Biochemist: The target is the heat shock protein HspQ from Alphaproteobacteria: MQFSETKFYIGQIINHKRFNYRGVIIDVDLSYSGTEEWYLKMAKSKPSKEQPWYYVIVNNSEIETYVAESNINIDRTGLPINHPQIYTYFDDLTSEGYILKNNNLT

The starting binder is a nanobody, numbered sequentially along its chain: QVQLVETGGGLVQAGGSLRLSCAASGNTSNIFETGWYRQAPGKQRELVAAILFYGRTDYADSVQGRFTISRDNAKNAVYLQMNSLTPEDTAVYFCNALKLGSLRKGDDGDYWGQGTQVTVSS

Predicted starting complex, target first:
């Protein structure tokens, strides 16, 4: 199955459509990369495995989630994400989202 | 692995009130939602009230306005204040926690307490 263009990017702030929580994308799989067991147990809306799935750190929590592209929208508020891991991944917040630490490449 | 312990159940007359407590211990860092379910004899377990990690609450229609869920993060506890009780509220009440992680964690899923009996006499 060939990679499709992703709708969102690492550092982008998103809103979960069902739960309406905010988060920031820290990583992406081009298609579902989990087990069948996890999918059956946790992916209650049964979104397609043949789309991007995102790793998201969740605002005002210590939570990291794994979510299908079809379940999220762009965040419209522009407000910061409060998460203990935010500065593990990112430097600054801009109008376009969080900027990945370029020095992670060193 | 989180352990949930319910307390506060008992016998109360119709119109009365009870306050249930659910104490969580173990790893509580990725609890997404905590809630109360109930099960009357011969019936399916049903959601009563839930509170998400950021504070949004949801209630079953049958308890809306009479029951209030709340959370004390310092005590890792969730409460259900039950007012204006009727015999139809008689059930075993279970605390539930839904833990979320990414694929990188192995403890995602629902965790349940053992339940506490609530009996409302007419």
């Amino acid at each position: 199955m060939q990679f499709s263009e992703t709708k969102f990017y690492i550092g982008q702030i998103i809103n979960h459509k069902r739960f309406n929580y905010r988060g920031v994308i820290i990583d992406v799989d081009l298609s579902y990369s989990g087990t069948e067991e996890w999918y059956l147990k946790m992916a209650k809306s049964k979104p397609s495995k043949e789309q991007p799935w995102y790793y998201v750190i969740v605002n005002n929590s210590e939570i990291e989630t794994y979510v299908a592209e079809s379940n999220i929208n762009i965040d419209r508020t522009g407000l910061p994400i409060n998460h203990p891991q935010i500065y593990t991944y990112f430097d600054d917040l801009t109008s376009e989202g969080y900027i990945l630490k370029n020095n992670n490449l060193t | 692995q989180v352990q949930l312990v319910e307390t506060g159940g008992g016998l109360v007359q119709a119109g009365g009130s009870l306050r249930l407590s659910c104490a969580a211990s173990g790893n509580t860092s990725n609890i997404f939602e905590t809630g109360w379910y109930r099960q009357a004899p011969g019936k399916q377990r049903e959601l009563v009230a839930a509170i998400l990690f950021y504070g949004r609450t949801d209630y079953a229609d049958s308890v809306q306005g009479r029951f209030t869920i709340s959370r004390d993060n310092a005590k890792n506890a969730v409460y259900l204040q039950m007012n204006s009780l009727t015999p139809e509220d008689t059930a075993v009440y279970f605390c539930n926690a839904l833990k979320l992680g990414s694929l990188r964690k192995g403890d995602d899923g629902d965790y349940w307490g053992q339940g506490t009996q609530v009996t409302v006499s007419s």

Structural biologist: All structures and outcomes here are computed, so statements about binding reflect predicted interface quality without experimental support.

Biochemist: In the binder, CDR1's Ile31 grazes target Ile63, and CDR3's Gly101 grazes target Glu64. Does I31P with G101Y give stronger predicted binding?

Structural biologist: No, predicted binding weakens sharply. No reliable binding arrangement emerges. Proline restricts the backbone and tyrosine replaces a flexible glycine with bulk, so either might distort its loop.

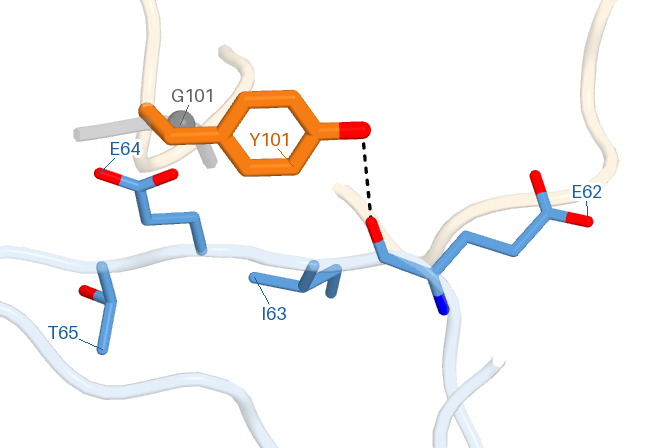
G101Y near target Glu62, Ile63, Glu64 and Thr65, with the old residue gray, the new one orange and the target's residues blue. The close-ups each come from a single predicted structure, whose polar contacts are dashed; the text counts only contacts that most of the models share.

Biochemist: In CDR3, Leu100 rests on target Thr65, and Leu103 on target Gly34, Trp38, Tyr55 and Tyr66. What happens with L100H and L103S?

Structural biologist: Predicted binding decreases greatly. The mutant cannot be placed with confidence. Both replacements are more polar, and serine probably leaves the aromatic patch unfilled, though the two effects aren't separated.

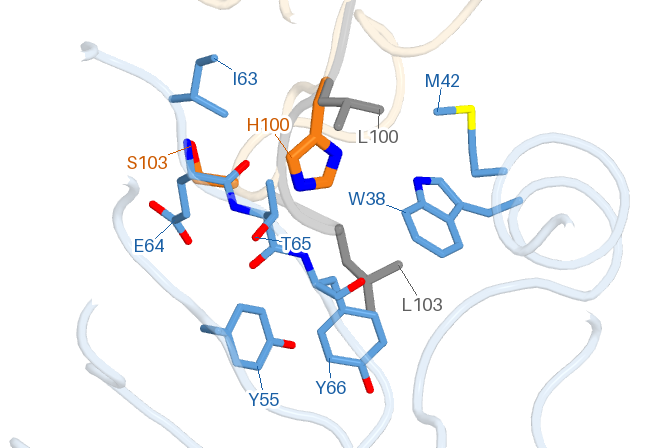
L100H and L103S laid onto the parent's pose, near target Trp38, Tyr55, Thr65 and Tyr66.

Biochemist: CDR1's Asn30 brushes target Ile63, while CDR2's Tyr54 hydrogen-bonds to the target's Phe19 backbone and lies against its Tyr21. Would binding be better or worse after N30T and Y54N?

Structural biologist: Better, as modelled, and this becomes the parent. Thr30 meets target Glu62, Asn54 only skims target Phe19, Asn20 and Tyr21, and binder Leu103 loses target Gly34. The threonine contact may help, but the contacts don't clearly explain the gain.

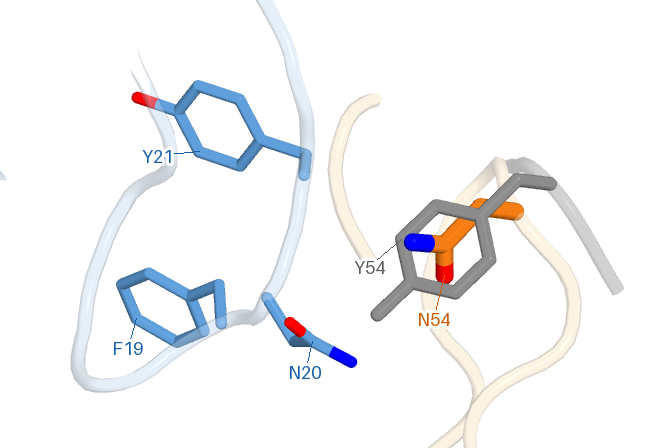
Y54N beside target Phe19, Asn20 and Tyr21.

Biochemist: CDR1's Phe32 nestles against target Phe19, Tyr21 and Ile63, and binder Gly101 just reaches target Glu64. Would F32I with G101K be expected to raise or lower binding?

Structural biologist: Lower it, most likely, and by a lot. No dependable complex is predicted. Isoleucine may fail to replace the ring in that hydrophobic cluster, or lysine may not fit where glycine sits.

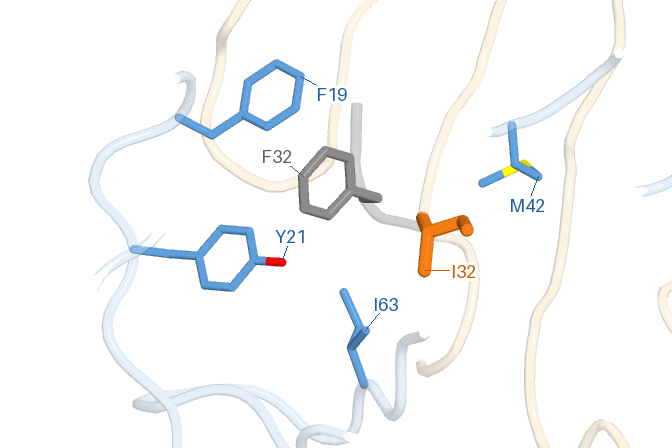
F32I among target Phe19, Tyr21, Met42 and Ile63.

Biochemist: CDR2's Arg56 lightly touches target Arg18, Phe19 and Asn20, and CDR3's Asp110 grazes target Lys41. Claim: R56L with D110S improves predicted binding. Agree or disagree?

Structural biologist: Agree, it is predicted to bind better, and both changes stay. Leu56 leans on target Phe19 and Ser110 on target Lys41. Hydrogen bonds appear from binder Asn54 to the target's Phe19 backbone, and between the backbones of binder Leu100 and target Glu64. Leucine plausibly suits the ring and removes a like charge near target Arg18, though either change could be responsible.

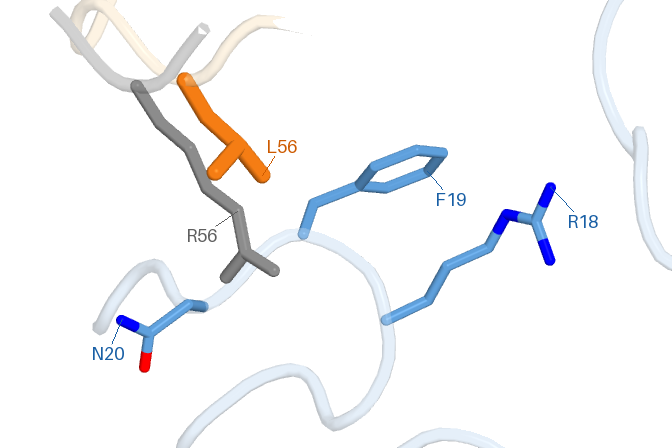
R56L beside target Arg18, Phe19 and Asn20.

Biochemist: CDR3's Arg104 forms a salt bridge with target Asp27 and lies against target Tyr55. True or false: R104V strengthens predicted binding.

Structural biologist: False; predicted binding gets weaker. Valine makes no lasting contact, and binder Leu100 loses its backbone bond to target Glu64. Arginine's reach and charge probably help anchor the loop.

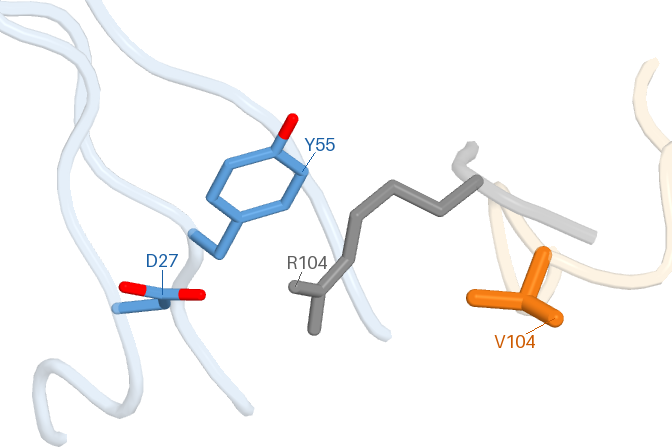
R104V with target Asp27 and Tyr55.

Biochemist: CDR3's Lys99 hardly reaches target Met42. Does K99A give stronger predicted binding than the parent's?

Structural biologist: Yes, stronger binding is predicted, so it carries forward. Ala99 has no persistent target contact, but binder Phe32 gains target Thr65. The benefit seems indirect, perhaps from letting neighbouring loops settle.

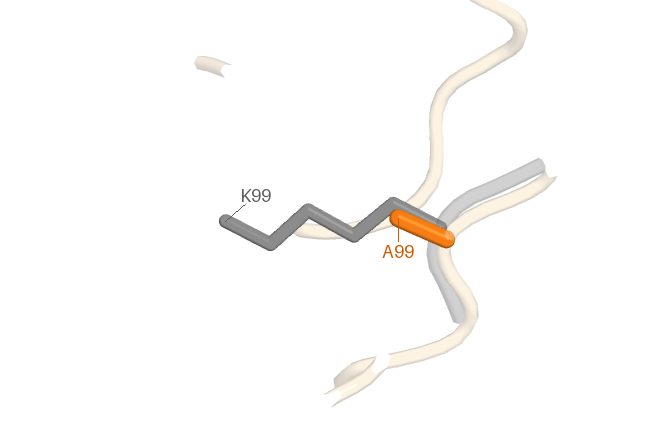
K99A, with no target residue close enough to draw.

Biochemist: CDR1's Ser29 hydrogen-bonds to target Glu62, and CDR3's Gly109 brushes target Met42. What happens with S29A and G109L?

Structural biologist: Modelled binding decreases. Leu109 reaches target Trp38, Lys41 and Met42, but Ala29 touches Glu62 without the hydrogen bond, and binder Ser102 loses its bond to target Glu64. The added packing apparently doesn't repay the polar losses.

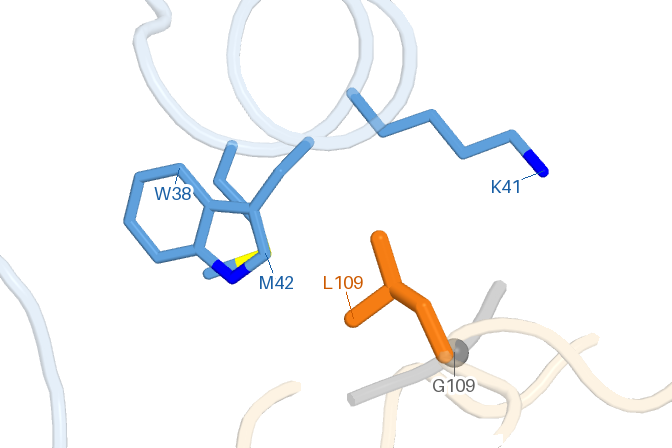
G109L beside target Trp38, Lys41 and Met42.

Biochemist: Binder Ser29 bonds to target Glu62, and binder Thr30 rests against it. Better or worse after S29D and T30F?

Structural biologist: Much worse, by prediction. Asp29 has no stable contact, Phe30 lies on target Ile63 instead, and binder Phe32 loses target Thr65. Repulsion between aspartate and Glu62 is plausible, though the bulky ring may contribute.

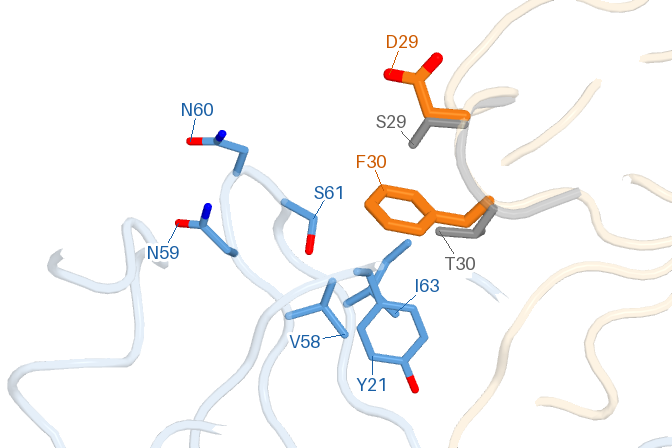
S29D and T30F, with the parent laid onto the new pose, near target Tyr21, Val58, Ser61 and Ile63.

Biochemist: CDR3's Ser102 hydrogen-bonds to target Glu64. Would S102K be expected to raise or lower binding?

Structural biologist: Lower it substantially, the prediction says. Despite its opposite charge, lysine only grazes Glu64, and binder Asp108 loses its hydrogen bond to target Trp38. A long side chain here probably unsettles the loop.

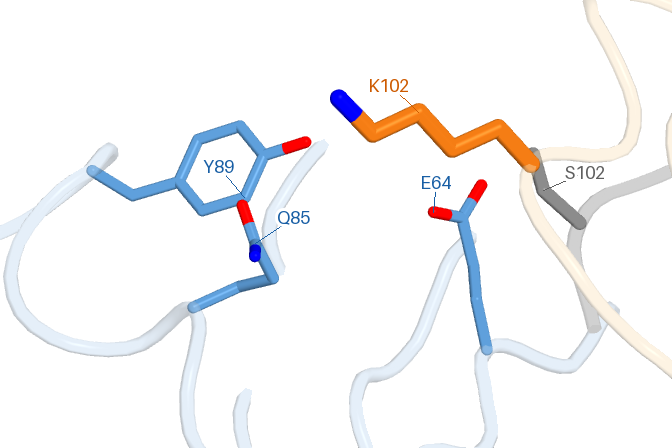
S102K near target Glu64, Gln85 and Tyr89.

Biochemist: Binder Thr30 contacts target Glu62, and binder Leu103 sits against target Trp38 and Tyr66. Claim: T30I with L103F beats the parent. Agree or disagree?

Structural biologist: Disagree; it is predicted to bind far worse. Ile30 only skims target Glu62 and Ile63, while Phe103 adds target Gly34 and Tyr55. The ring may fit awkwardly despite touching more, or the loosened CDR1 contact may matter.

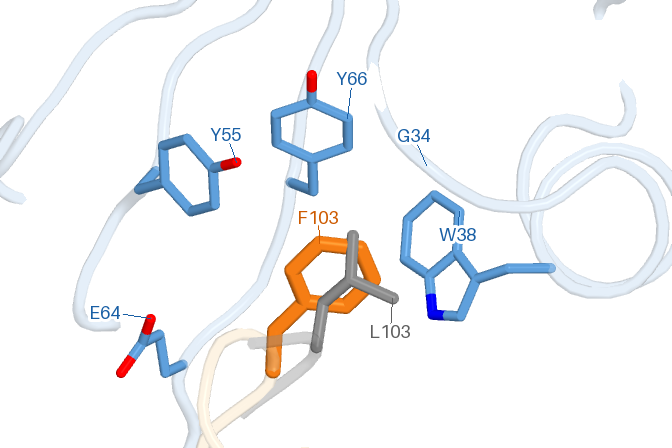
L103F among target Gly34, Trp38, Tyr55, Glu64 and Tyr66.

Biochemist: Binder Leu56 lies against target Phe19 and Asn20, and binder Leu103 against target Trp38 and Tyr66. True or false: L56E with L103F strengthens predicted binding.

Structural biologist: False; computed binding gets much weaker. Glu56 hydrogen-bonds to Asn20 and Phe103 again broadens its contacts, but binder Ser102 loses its bond to target Glu64. Phe103 is the shared suspect in these two mutants, although neither isolates it.

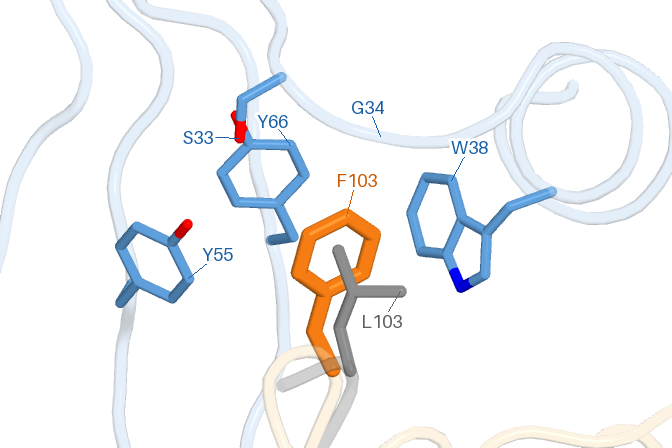
L103F near target Ser33, Gly34, Trp38, Tyr55 and Tyr66.

Biochemist: With binder Leu56 on target Phe19 and Asn20, and binder Ser102 bonded to target Glu64, does L56I plus S102G give stronger predicted binding?

Structural biologist: Yes, modelled binding strengthens, making this the parent. Both new residues touch those partners only lightly, but binder Lys105 gains a salt bridge with Glu64, and binder Arg104 settles against target Asp27. Glycine's flexibility may allow this, though L56I could share the credit.

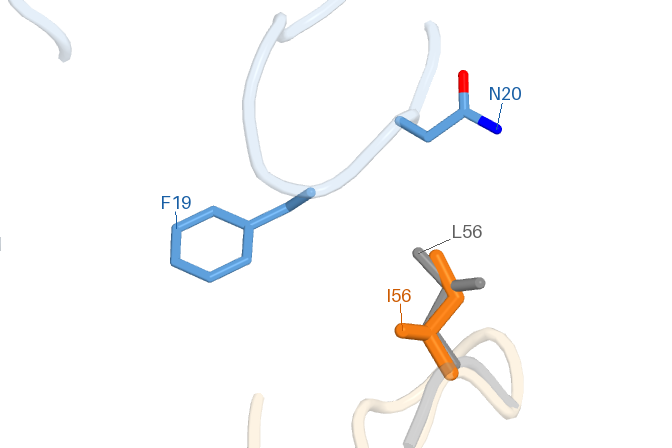
L56I beside target Phe19 and Asn20.

Biochemist: Binder Ile56 skims target Phe19 and Asn20, while CDR3's Asp108 rests on target Trp38 and hydrogen-bonds to it. What happens with I56V and D108W?

Structural biologist: Predicted binding decreases. Val56 just brushes Phe19, and Trp108 spreads over target Glu37, Trp38 and Lys41 without the hydrogen bond. That bond may be worth more than bulk, though valine could also cost something.

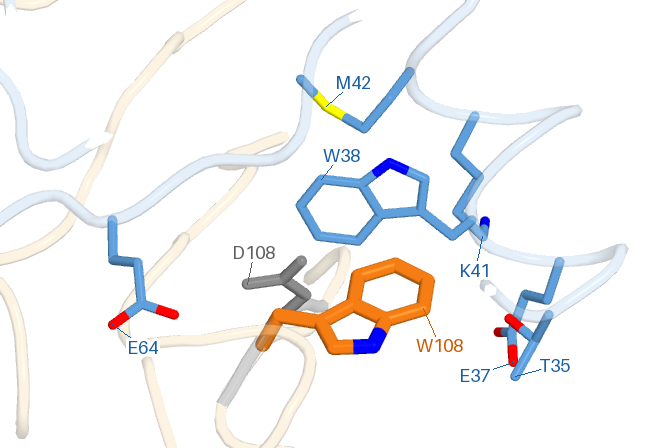
D108W near target Glu37, Trp38, Lys41 and Met42.

Biochemist: Binder Leu103 now contacts target Trp38, Tyr55 and Tyr66. Better or worse after L103M?

Structural biologist: Far worse, as predicted. Methionine touches target Gly34 and Trp38 but leaves both tyrosines. The binder shifts, and its Leu100 loses the backbone bond to target Glu64. Leucine's particular shape seems to matter beyond its hydrophobicity.

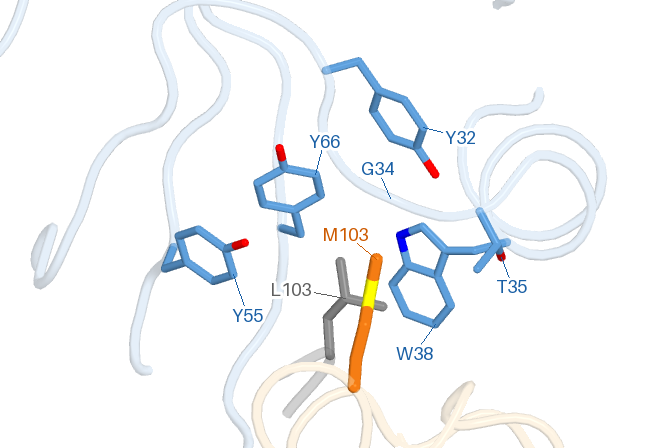
L103M among target Gly34, Trp38, Tyr55 and Tyr66.

Biochemist: Binder Ile56 grazes target Phe19 and Asn20, and binder Gly102 grazes target Glu64. Would I56L with G102R be expected to raise or lower binding?

Structural biologist: A large drop is expected. Leu56 rests on Phe19, and Arg102 scarcely reaches target Glu64 and Gln85. The binder loses its Lys105 salt bridge and Asp108 hydrogen bond. Arginine is the likelier cause, since earlier parents carry Leu56 and lysine at 102 also fares badly.

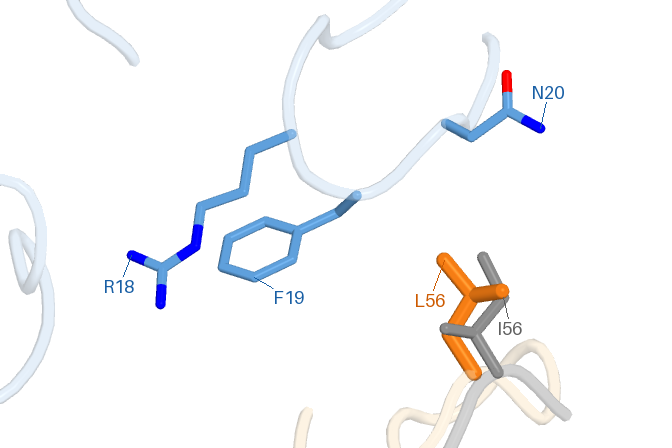
I56L beside target Arg18, Phe19 and Asn20.

Biochemist: Binder Phe32 contacts target Phe19, Tyr21, Ile63 and Thr65, and CDR2's Phe53 covers target Tyr21, Val58, Ser61 and Ile63. Claim: F32R with F53V improves on the parent. Agree or disagree?

Structural biologist: Disagree; modelled binding is much worse. Arg32 touches target Phe19 and Met42, bonding to the latter's backbone, and Val53 reaches only Phe19. The binder shifts, losing its Ser29 and Asn54 hydrogen bonds. The two rings probably seat it on this largely hydrophobic surface.

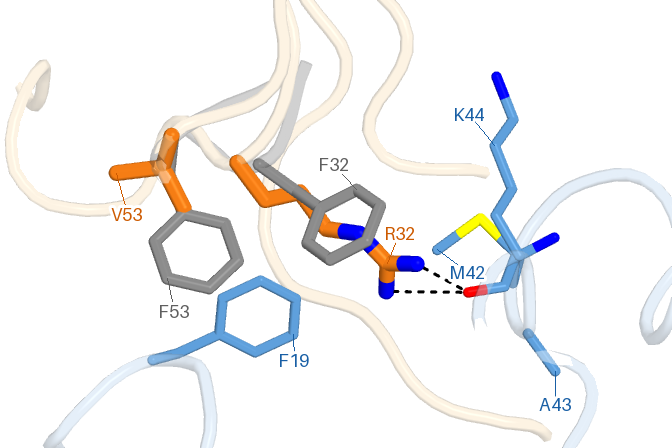
F32R and F53V, with the parent laid onto the new pose, near target Phe19, Met42, Ala43 and Lys44.

Biochemist: Binder Phe32 occupies that same cluster, and binder Asn54 bonds to the target's Phe19 backbone. True or false: F32K with N54H strengthens predicted binding.

Structural biologist: False; predicted binding falls steeply. There is no trustworthy arrangement to inspect. Burying lysine's charge among hydrophobic residues is probably costly, and histidine may not preserve the backbone bond.

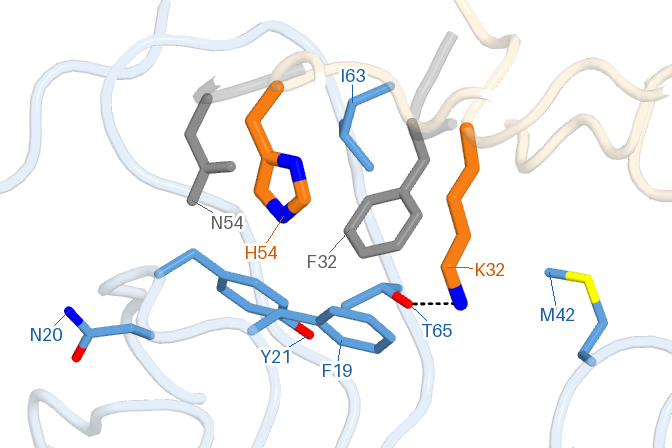
F32K and N54H near target Phe19, Tyr21, Ile63 and Thr65.

Biochemist: CDR3's Leu98 rests on target Met42, and its Leu103 on target Trp38, Tyr55 and Tyr66. Does L98F with L103V give stronger predicted binding?

Structural biologist: No, computed binding weakens greatly. Phe98 adds target Lys41, and Val103 keeps the same aromatic partners, so the contacts don't explain it. Shorter valine might fill the patch less snugly, or phenylalanine might crowd its neighbours.

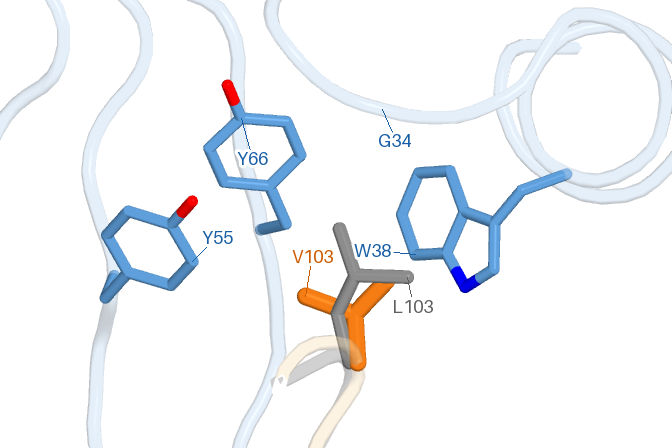
L103V among target Gly34, Trp38, Tyr55 and Tyr66.

Biochemist: Which design is best overall?

Structural biologist: The one carrying N30T, Y54N, R56I, K99A, S102G and D110S. Its interface is confidently modelled, and it is predicted to bind far better than the start: QVQLVETGGGLVQAGGSLRLSCAASGNTSTIFETGWYRQAPGKQRELVAAILFNGITDYADSVQGRFTISRDNAKNAVYLQMNSLTPEDTAVYFCNALALGGLRKGDDGSYWGQGTQVTVSS

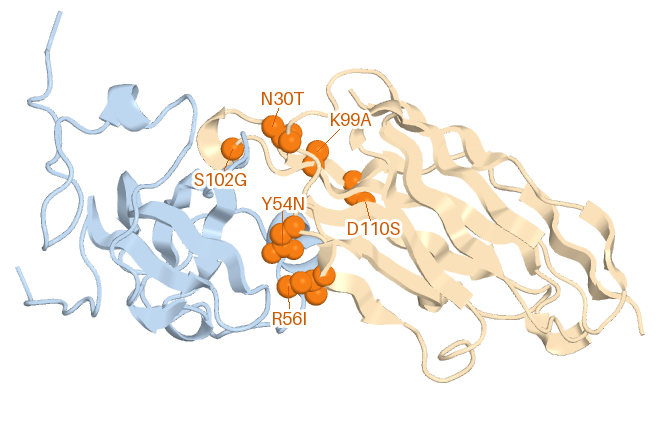
The whole final complex, with the target pale blue, the binder pale orange and side chains that differ from the start as orange spheres.

Biochemist: What does this target want from a binder?

Structural biologist: The predictions favor two hydrophobic anchors. Binder Phe32 and Phe53 supply aromatic rings for the surface around target Phe19, Tyr21 and Ile63, and binder Leu103 fits target Trp38, Tyr55 and Tyr66. Binder Leu52 and Leu98 add packing against target Phe19 and Met42, respectively.

Around these, they favor well-placed polar partners, naming the binder first: Arg104 with Asp27, Lys105 with Glu64, Glu33 with Lys44, Ser29 with Glu62, Asp108 with Trp38, Asn54 with the Phe19 backbone, and Leu100 backbone to backbone with Glu64. The best binder also has small residues at 30, 99, 101, 102 and 110, and an aliphatic one at 56, though of those only Ala99 is an isolated gain.

They disfavor long, positive side chains at binder position 102, losing Arg104, and every mutant that replaces Phe32 or Leu103. Extra bulk that adds contacts while sacrificing hydrogen bonds also lowers predicted binding.